A minibinder against a Caldilineaceae NUDIX domain protein

The starting design is a 67-residue minibinder that lays one helix and one strand against a NUDIX domain-containing protein from unclassified Caldilineaceae.

Target sequence: MARLRYVTGGGVVVCMDQVVLLDRPSRQEIRLPKGHVEPGEEPEVAARRETAEETGFADLRLLAGLGVQTVKFEYLNKRVRRTEHWFLYQLGSAVRQGRPPEDERQFRTMWRPWALARDLLTFEAERRILAEAILVWRKLQARA

Starting binder: MRTIEFEFKIKKPPDLDDPVLVLAEGLRNSKPLRDLFRSKGVEDDDDIDVAALPADGYYHFRITFKK

A model of the two together, with the target as the first chain:
């Protein structure tokens, strides 16, 4: 059985020591914004696009890359390997753009302080990303 | 070794928002899709790279693998 591999880009968006999360009540999940890298698209471009589509926040200033994480799972007897590229963004404008109907139906946005946000995330892989993000964020703030 | 690439589309289902999971369901449920993969030389021990573009109610897939 062939092994399926794909690439995603995701974003941690910070404003005033809070981060945006996505509540998906239909699946009882709380997630970070993330989606597939499209053909010919760079991972940071995908992360920015998916973050904007899922949260409505399009004015994002890249602060840092948060590295690459590999997630492996099985679905319908297919082995799947997802390569996730993660980025830390500072929110610019809080004005939200319209979201695609699918995203608007699935996701409600919420802002939470770092520690609470990490505890609320459903998946350990995303908790690890948020833990790295807060370390990077605090180093950048201390530099100022 | 050479890189083989091919494309196809699958209609987006209403309740599954991850295109790679959609592909896995397609491969389980569609003999024409399995036949396409076989015709391109995809074998059980291959690693295939899956990229997808959502458009017009479909996922447009690009599959890449080394043969």

All structures and binding changes here come from computational modelling of the interface, with nothing measured.

The binder's second strand pairs with the target's strand at Arg3 to Arg5 and continues past Glu38 and Pro39. Its first helix rests on the target's Leu4, Tyr6, His36 and the stretch from Phe73 to Val80, while the preceding loop reaches the target's Arg24, Glu102 and Gln106.

Each variant is built on the best design so far, called the parent sequence. Swapped residues are always the binder's, and the partners they touch are the target's.

1. I48A shortens a strand isoleucine that packs on Leu4 and pairs through its backbone with Arg3 and Arg5. Relative to the parent sequence, the swap makes the predicted interaction weaker. Alanine keeps the pairing but loses Leu4, and nearby binder residues give up contacts too. This position probably needs more hydrophobic bulk than a methyl group.

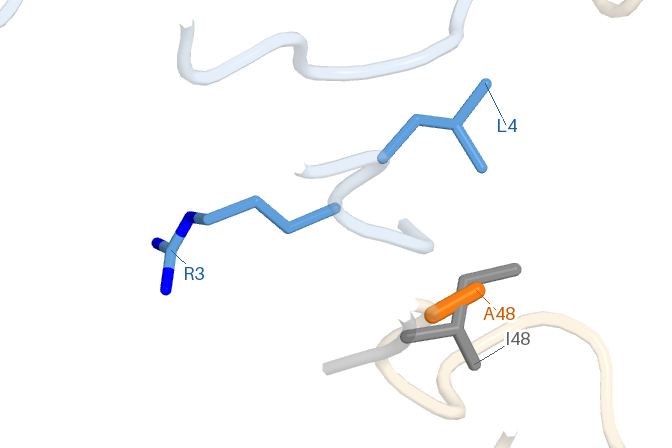
I48A beside the target's Arg3 and Leu4, with the old side chain gray, the new one orange and target residues blue. Each close-up shows one of several predicted models, with close polar atoms joined by dashes; a bond that most other predictions lack is treated as absent in the text.

2. E43M replaces a loop glutamate that only grazes Ala2. The binder bearing it is predicted to engage the target more tightly than the parent sequence does. Methionine also just brushes Ala2, so the contacts do not explain the gain. E43M is carried forward.

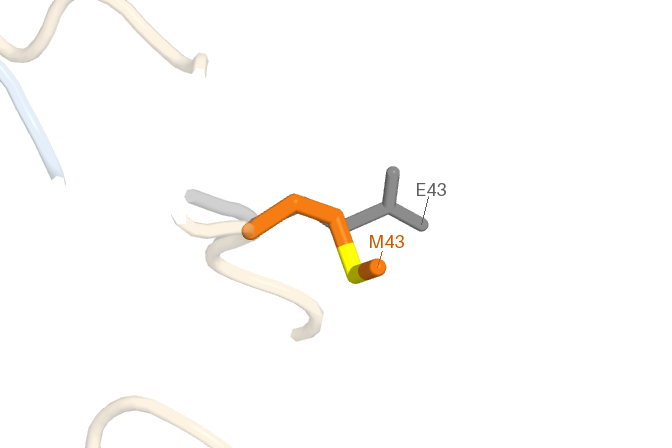
E43M, with no target residue close enough to draw.

3. I48V trims the isoleucine on Leu4, and A51K lengthens a strand alanine resting on Pro39. This variant behaves as an improved binder in the model. Both positions keep their contacts, while the binder's Leu23 and Val50 reach Leu4 and its Asp18 gains a hydrogen bond to His36. Valine suits a strand and lysine may complement the nearby Glu38, but neither can be credited alone. Both join the parent sequence.

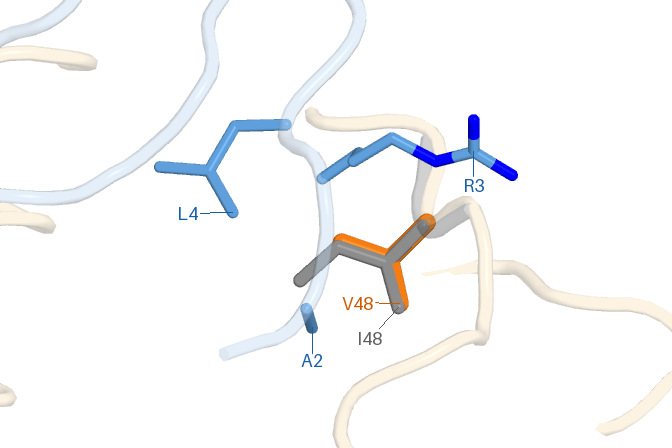
I48V with the target's Ala2, Arg3 and Leu4.

4. L16W enlarges a loop leucine in marginal contact with Arg27 and Tyr75. When it is introduced, predicted binding holds about steady. Tryptophan packs on Arg27, but this peripheral contact apparently adds little, and the parent sequence stays.

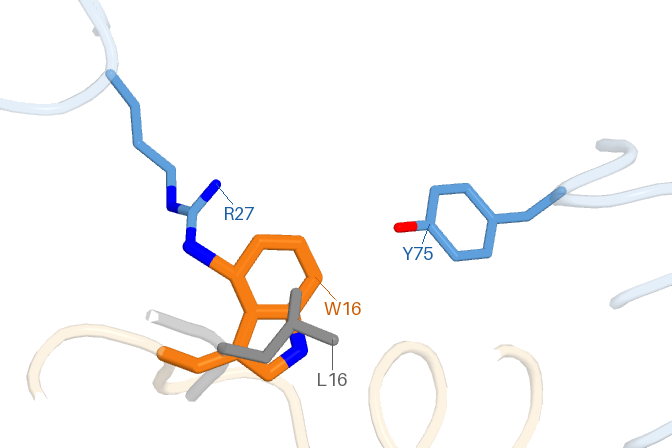
L16W with the target's Arg27 and Tyr75.

5. D15L and D44F replace loop aspartates: Asp15 hydrogen-bonds through its backbone to Arg27, and Asp44 packs on Met1 and bonds to its backbone. Together they make the computed interaction weaker. Leu15 hardly reaches Arg27, and Phe44 keeps only the packing. Either lost hydrogen bond could be responsible.

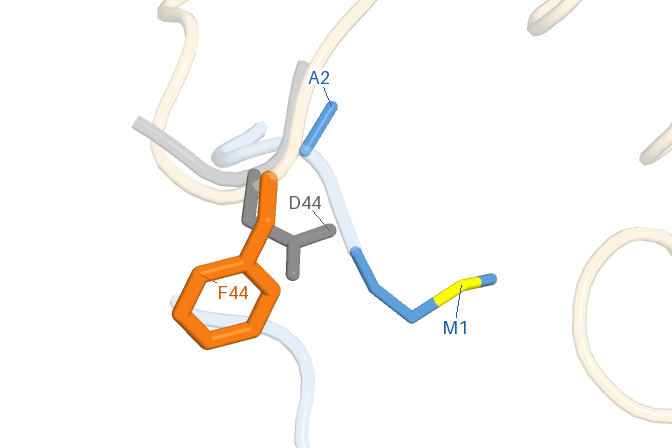
D44F with the target's Met1 and Ala2.

6. E25P changes a helix glutamate that hydrogen-bonds to Tyr75 and packs on Tyr75 and Leu76. The variant is predicted to engage the target far less tightly than the parent sequence, and the model cannot place it reliably. Proline lacks the backbone NH a helix needs, so it probably distorts the helix as well as removing the bond to Tyr75.

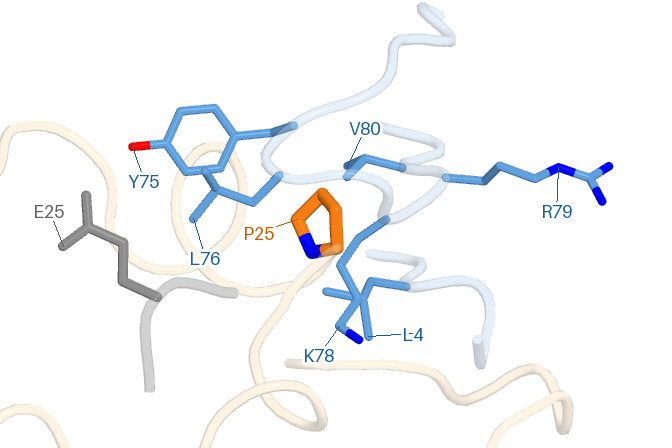
E25P laid onto the parent's pose, near the target's Tyr75, Leu76 and Lys78.

7. D18K reverses the charge of a loop aspartate that hydrogen-bonds to Tyr6 and His36. In the model, this variant is a severely compromised binder. Both bonds go, the lysine sits near Arg24, Arg27 and Arg31, and the binder's Glu25 loses Tyr75. Repulsion from the arginine cluster likely compounds the lost bonds.

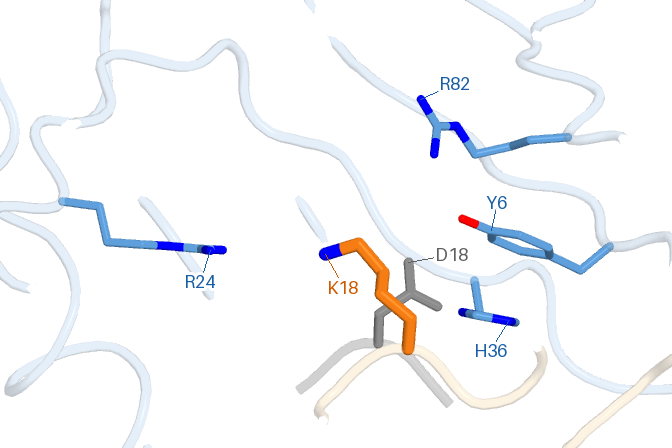
D18K with the target's Tyr6, Arg24 and His36.

8. E25L puts leucine in place of the glutamate touching Tyr75 and Leu76. When it enters the parent sequence, predicted binding declines. Leucine keeps Leu76 but neither packs on Tyr75 nor bonds to it. Because leucine is comfortable in helices, the result suggests that the Tyr75 contact matters in itself.

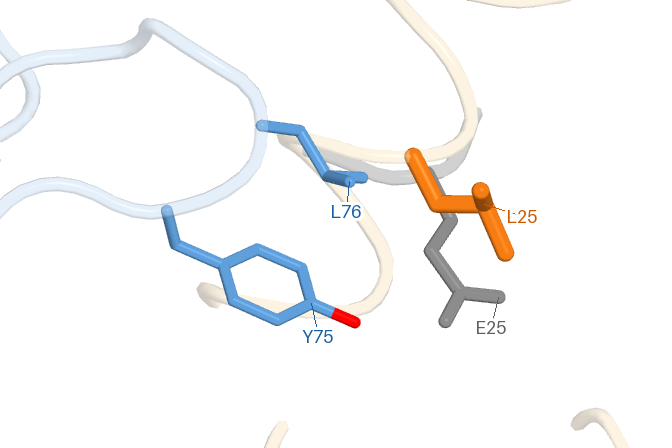
E25L with the target's Tyr75 and Leu76.

9. A52Y enlarges a strand alanine at the edge of Glu38 and Pro39. Relative to the parent sequence, it makes the modelled interaction weaker. Tyrosine packs on His36, but the binder's Asp18 loses its bond to that histidine and its Glu25 loses Tyr75. The ring seems to crowd an existing polar arrangement.

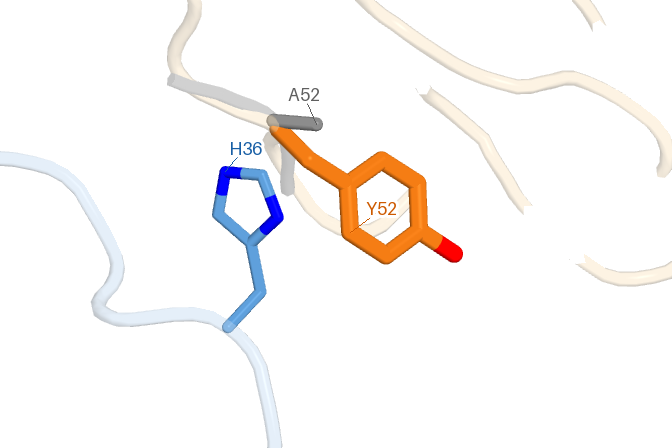
A52Y with the target's His36.

10. L23M replaces a helix leucine packed on Leu4, and M43I changes the methionine skimming Ala2. The binder bearing both is predicted to engage the target much less tightly. Met23 slips to the margin of Leu4, while Ile43 still just skims Ala2. These small contact changes leave so large a drop unexplained, and neither swap can be singled out.

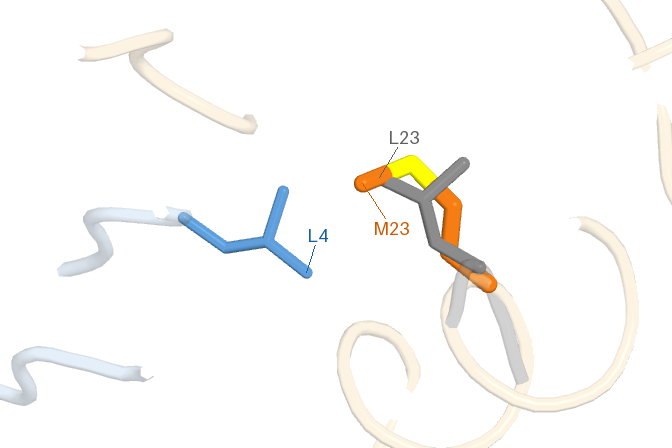
L23M with the target's Leu4.

11. D18T alters the aspartate bonded to Tyr6 and His36, and V50D alters a strand valine that packs on Leu4 and pairs with Arg5. This variant is computed to be a badly compromised binder, with no trustworthy docking position. Removing an acid beside arginines and putting a charge into hydrophobic packing are both plausible causes.

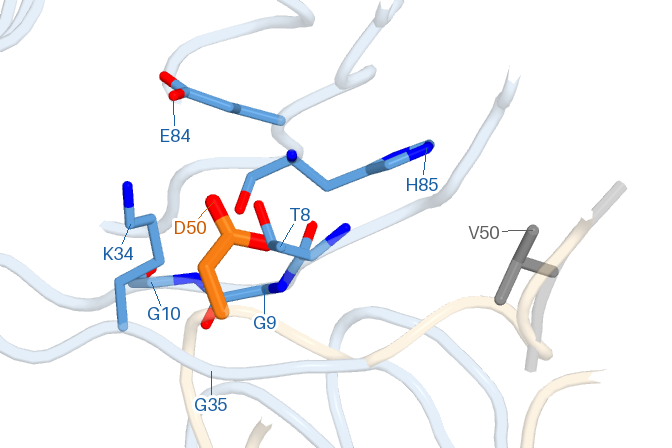
V50D laid onto the parent's pose, near the target's Thr8, Gly9, Lys34 and Gly35.

12. L53V and P54M change neighboring strand residues, a leucine that packs on Glu38 and a proline that scarcely meets it. With both introduced, predicted binding is essentially unchanged. Valine keeps Glu38 and methionine only brushes Glu102, so this end of the strand seems tolerant. Neither swap is kept.

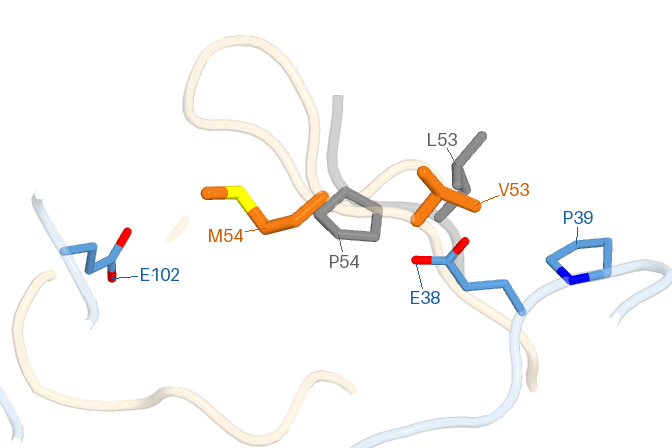
L53V and P54M with the target's Glu38, Pro39 and Glu102.

13. K51F replaces the lysine lying on Pro39. Relative to the parent sequence, it makes the predicted interaction far weaker. Phenylalanine still packs on Pro39, so the contacts offer little explanation. A rigid ring may suit this loop, with its acidic Glu38, less well than a flexible, positive side chain.

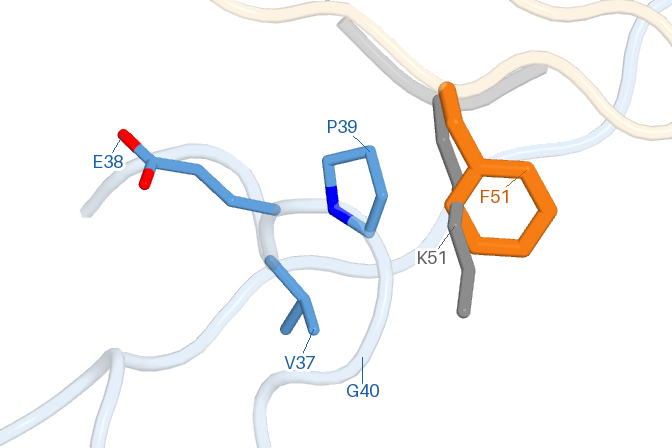
K51F with the target's Val37, Glu38, Pro39 and Gly40.

14. V20L enlarges a helix valine nestled among Leu4, Tyr6, His36 and Val80, and A52K extends the alanine near Glu38 and Pro39. The variant is expected to engage the target far less tightly than the parent sequence. Leu20 loses Leu4, and Lys52 packs on His36, which loses its bond from the binder's Asp18. That echoes the crowding suspected with A52Y, though either swap could contribute.

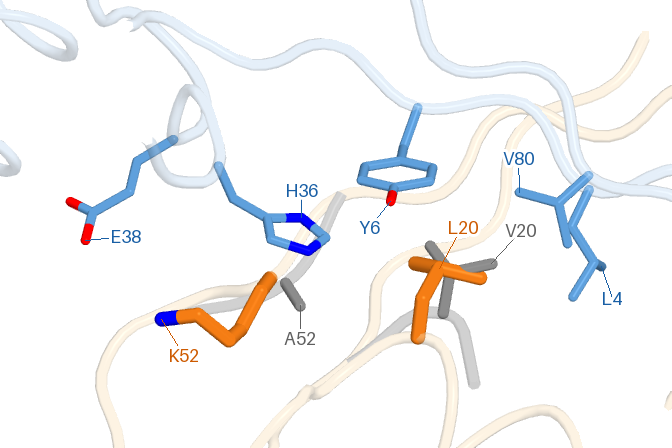
V20L and A52K with the target's Leu4, Tyr6, His36, Glu38 and Val80.

15. D47Q neutralizes a strand aspartate that packs on Arg3 and Arg5 and forms salt bridges with both. The model treats this variant as a compromised binder. Glutamine keeps the packing and hydrogen-bonds to Arg5, but both salt bridges vanish, which points to the charge as the useful feature.

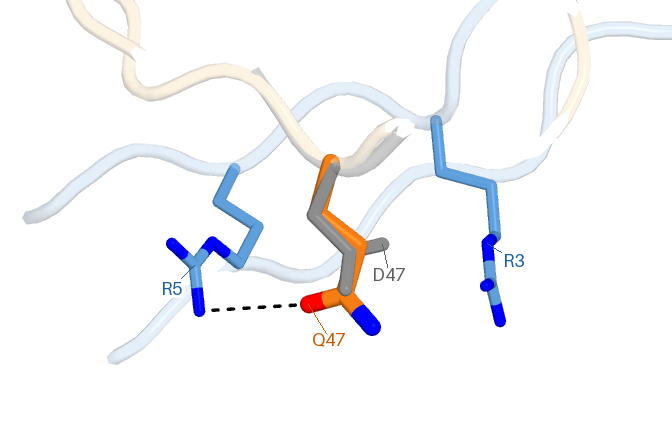
D47Q with the target's Arg3 and Arg5.

16. A24W enlarges a helix alanine that rests on Tyr75. When it is introduced into the parent sequence, predicted binding improves. Tryptophan packs on Met1, Tyr75, Leu76 and Lys78 and hydrogen-bonds to the backbone at Tyr75 and Leu76. Despite a few lost contacts nearby, it appears to fill spare room between the target's loop and N-terminus, and the binder's Phe37 and Met43 now reach Met1 too. A24W is carried forward.

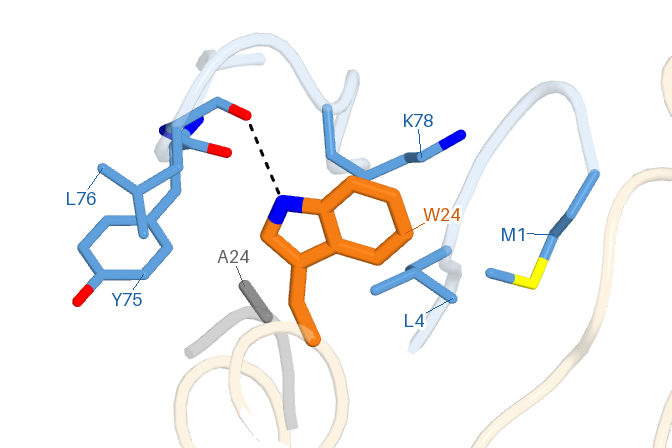
A24W with the target's Met1, Leu4, Tyr75, Leu76 and Lys78.

17. V20I adds a carbon to the valine now touching Leu4, Tyr6 and His36, and P54I replaces the proline at the fringe of Glu38. The pair makes the computed interaction much weaker. Ile20 loses Leu4, Ile54 has no lasting partner, and the binder's Asp18 again loses His36. Position 20 may be too snug for anything larger than valine, although neither enlargement there is tested alone.

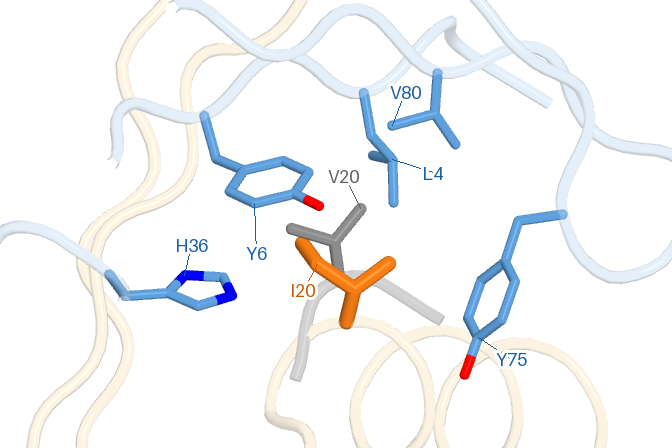
V20I with the target's Leu4, Tyr6, His36, Tyr75 and Val80.

18. L21D puts an acid in place of a helix leucine packed on Tyr75. The binder bearing it is predicted to engage the target far less tightly than the parent sequence. Aspartate forms a salt bridge with Lys78 but leaves Tyr75, and the binder's Trp24 loses its Tyr75 packing and its hydrogen bonds. The new charge pair probably cannot repay the disrupted hydrophobic cluster.

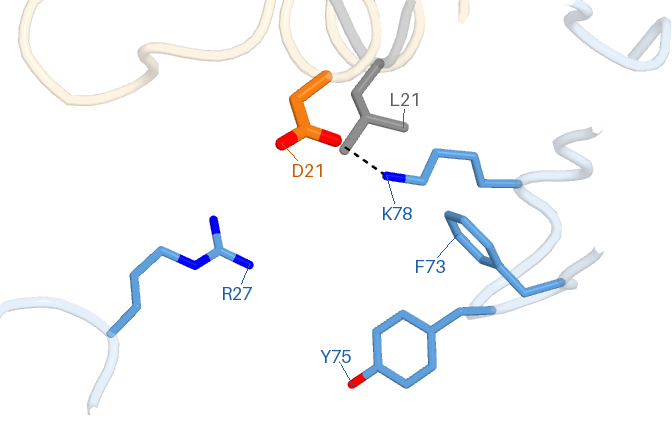
L21D with the target's Phe73, Tyr75 and Lys78.

19. K12L removes a loop lysine salt-bridged to Glu102, and E25R reverses the charge of the glutamate on Tyr75 and Leu76. This variant is modelled as a greatly compromised binder. Leu12 finds no stable partner, and Arg25 keeps the packing without the hydrogen bond. Both losses could matter, and the parent sequence stays.

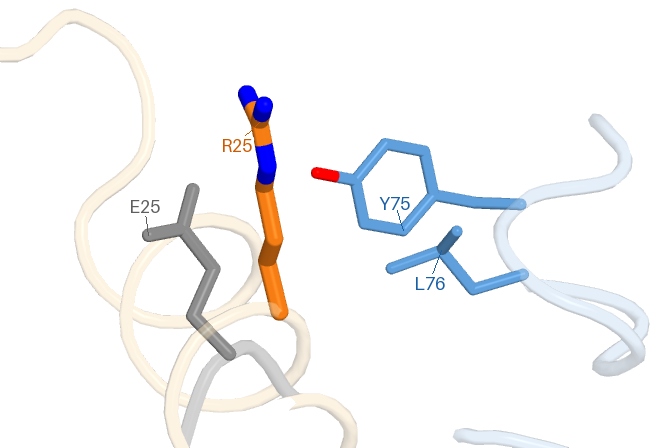
E25R with the target's Tyr75 and Leu76.

The best design overall is variant 16, which carries A24W, E43M, I48V and A51K. It is predicted to bind far more strongly than the starting design, with a confidently modelled interface.

Final binder: MRTIEFEFKIKKPPDLDDPVLVLWEGLRNSKPLRDLFRSKGVMDDDDVDVKALPADGYYHFRITFKK

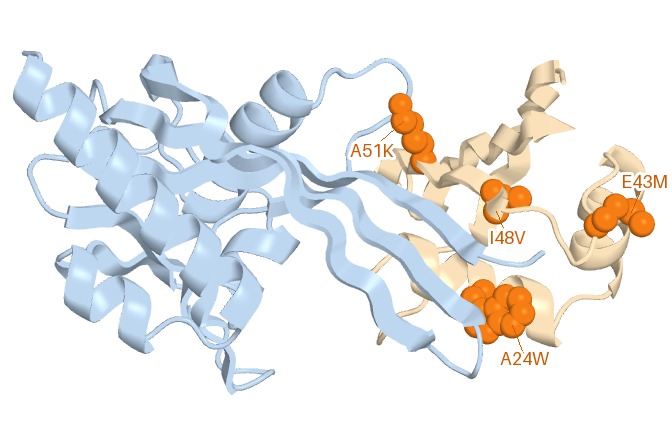
The final complex, with the target pale blue, the binder pale orange and side chains that differ from the start as orange spheres.

For this target, the predictions favor strand pairing along its Arg3 to Arg5, supported by an acid at binder position 47 and a branched hydrophobic residue at 48. On the binder's helix, they favor leucine at 21, tryptophan at 24 and a hydrogen-bonding glutamate at 25, all gathered around the target's Tyr75. They also favor aspartate at binder position 18, facing the target's His36, lysine over phenylalanine at 51, and methionine over glutamate at 43, though the last two preferences are poorly explained. Keeping the binder's Lys12, Val20, Leu23 and Val50 looks prudent, but that evidence comes only from paired swaps.

The predictions argue against positive charge beside the target's arginine cluster, an acid at binder position 21, bulk at 52 and proline at 25. Added bulk is favored where it appears to fill open space while sparing the polar contacts to the target's His36 and Tyr75.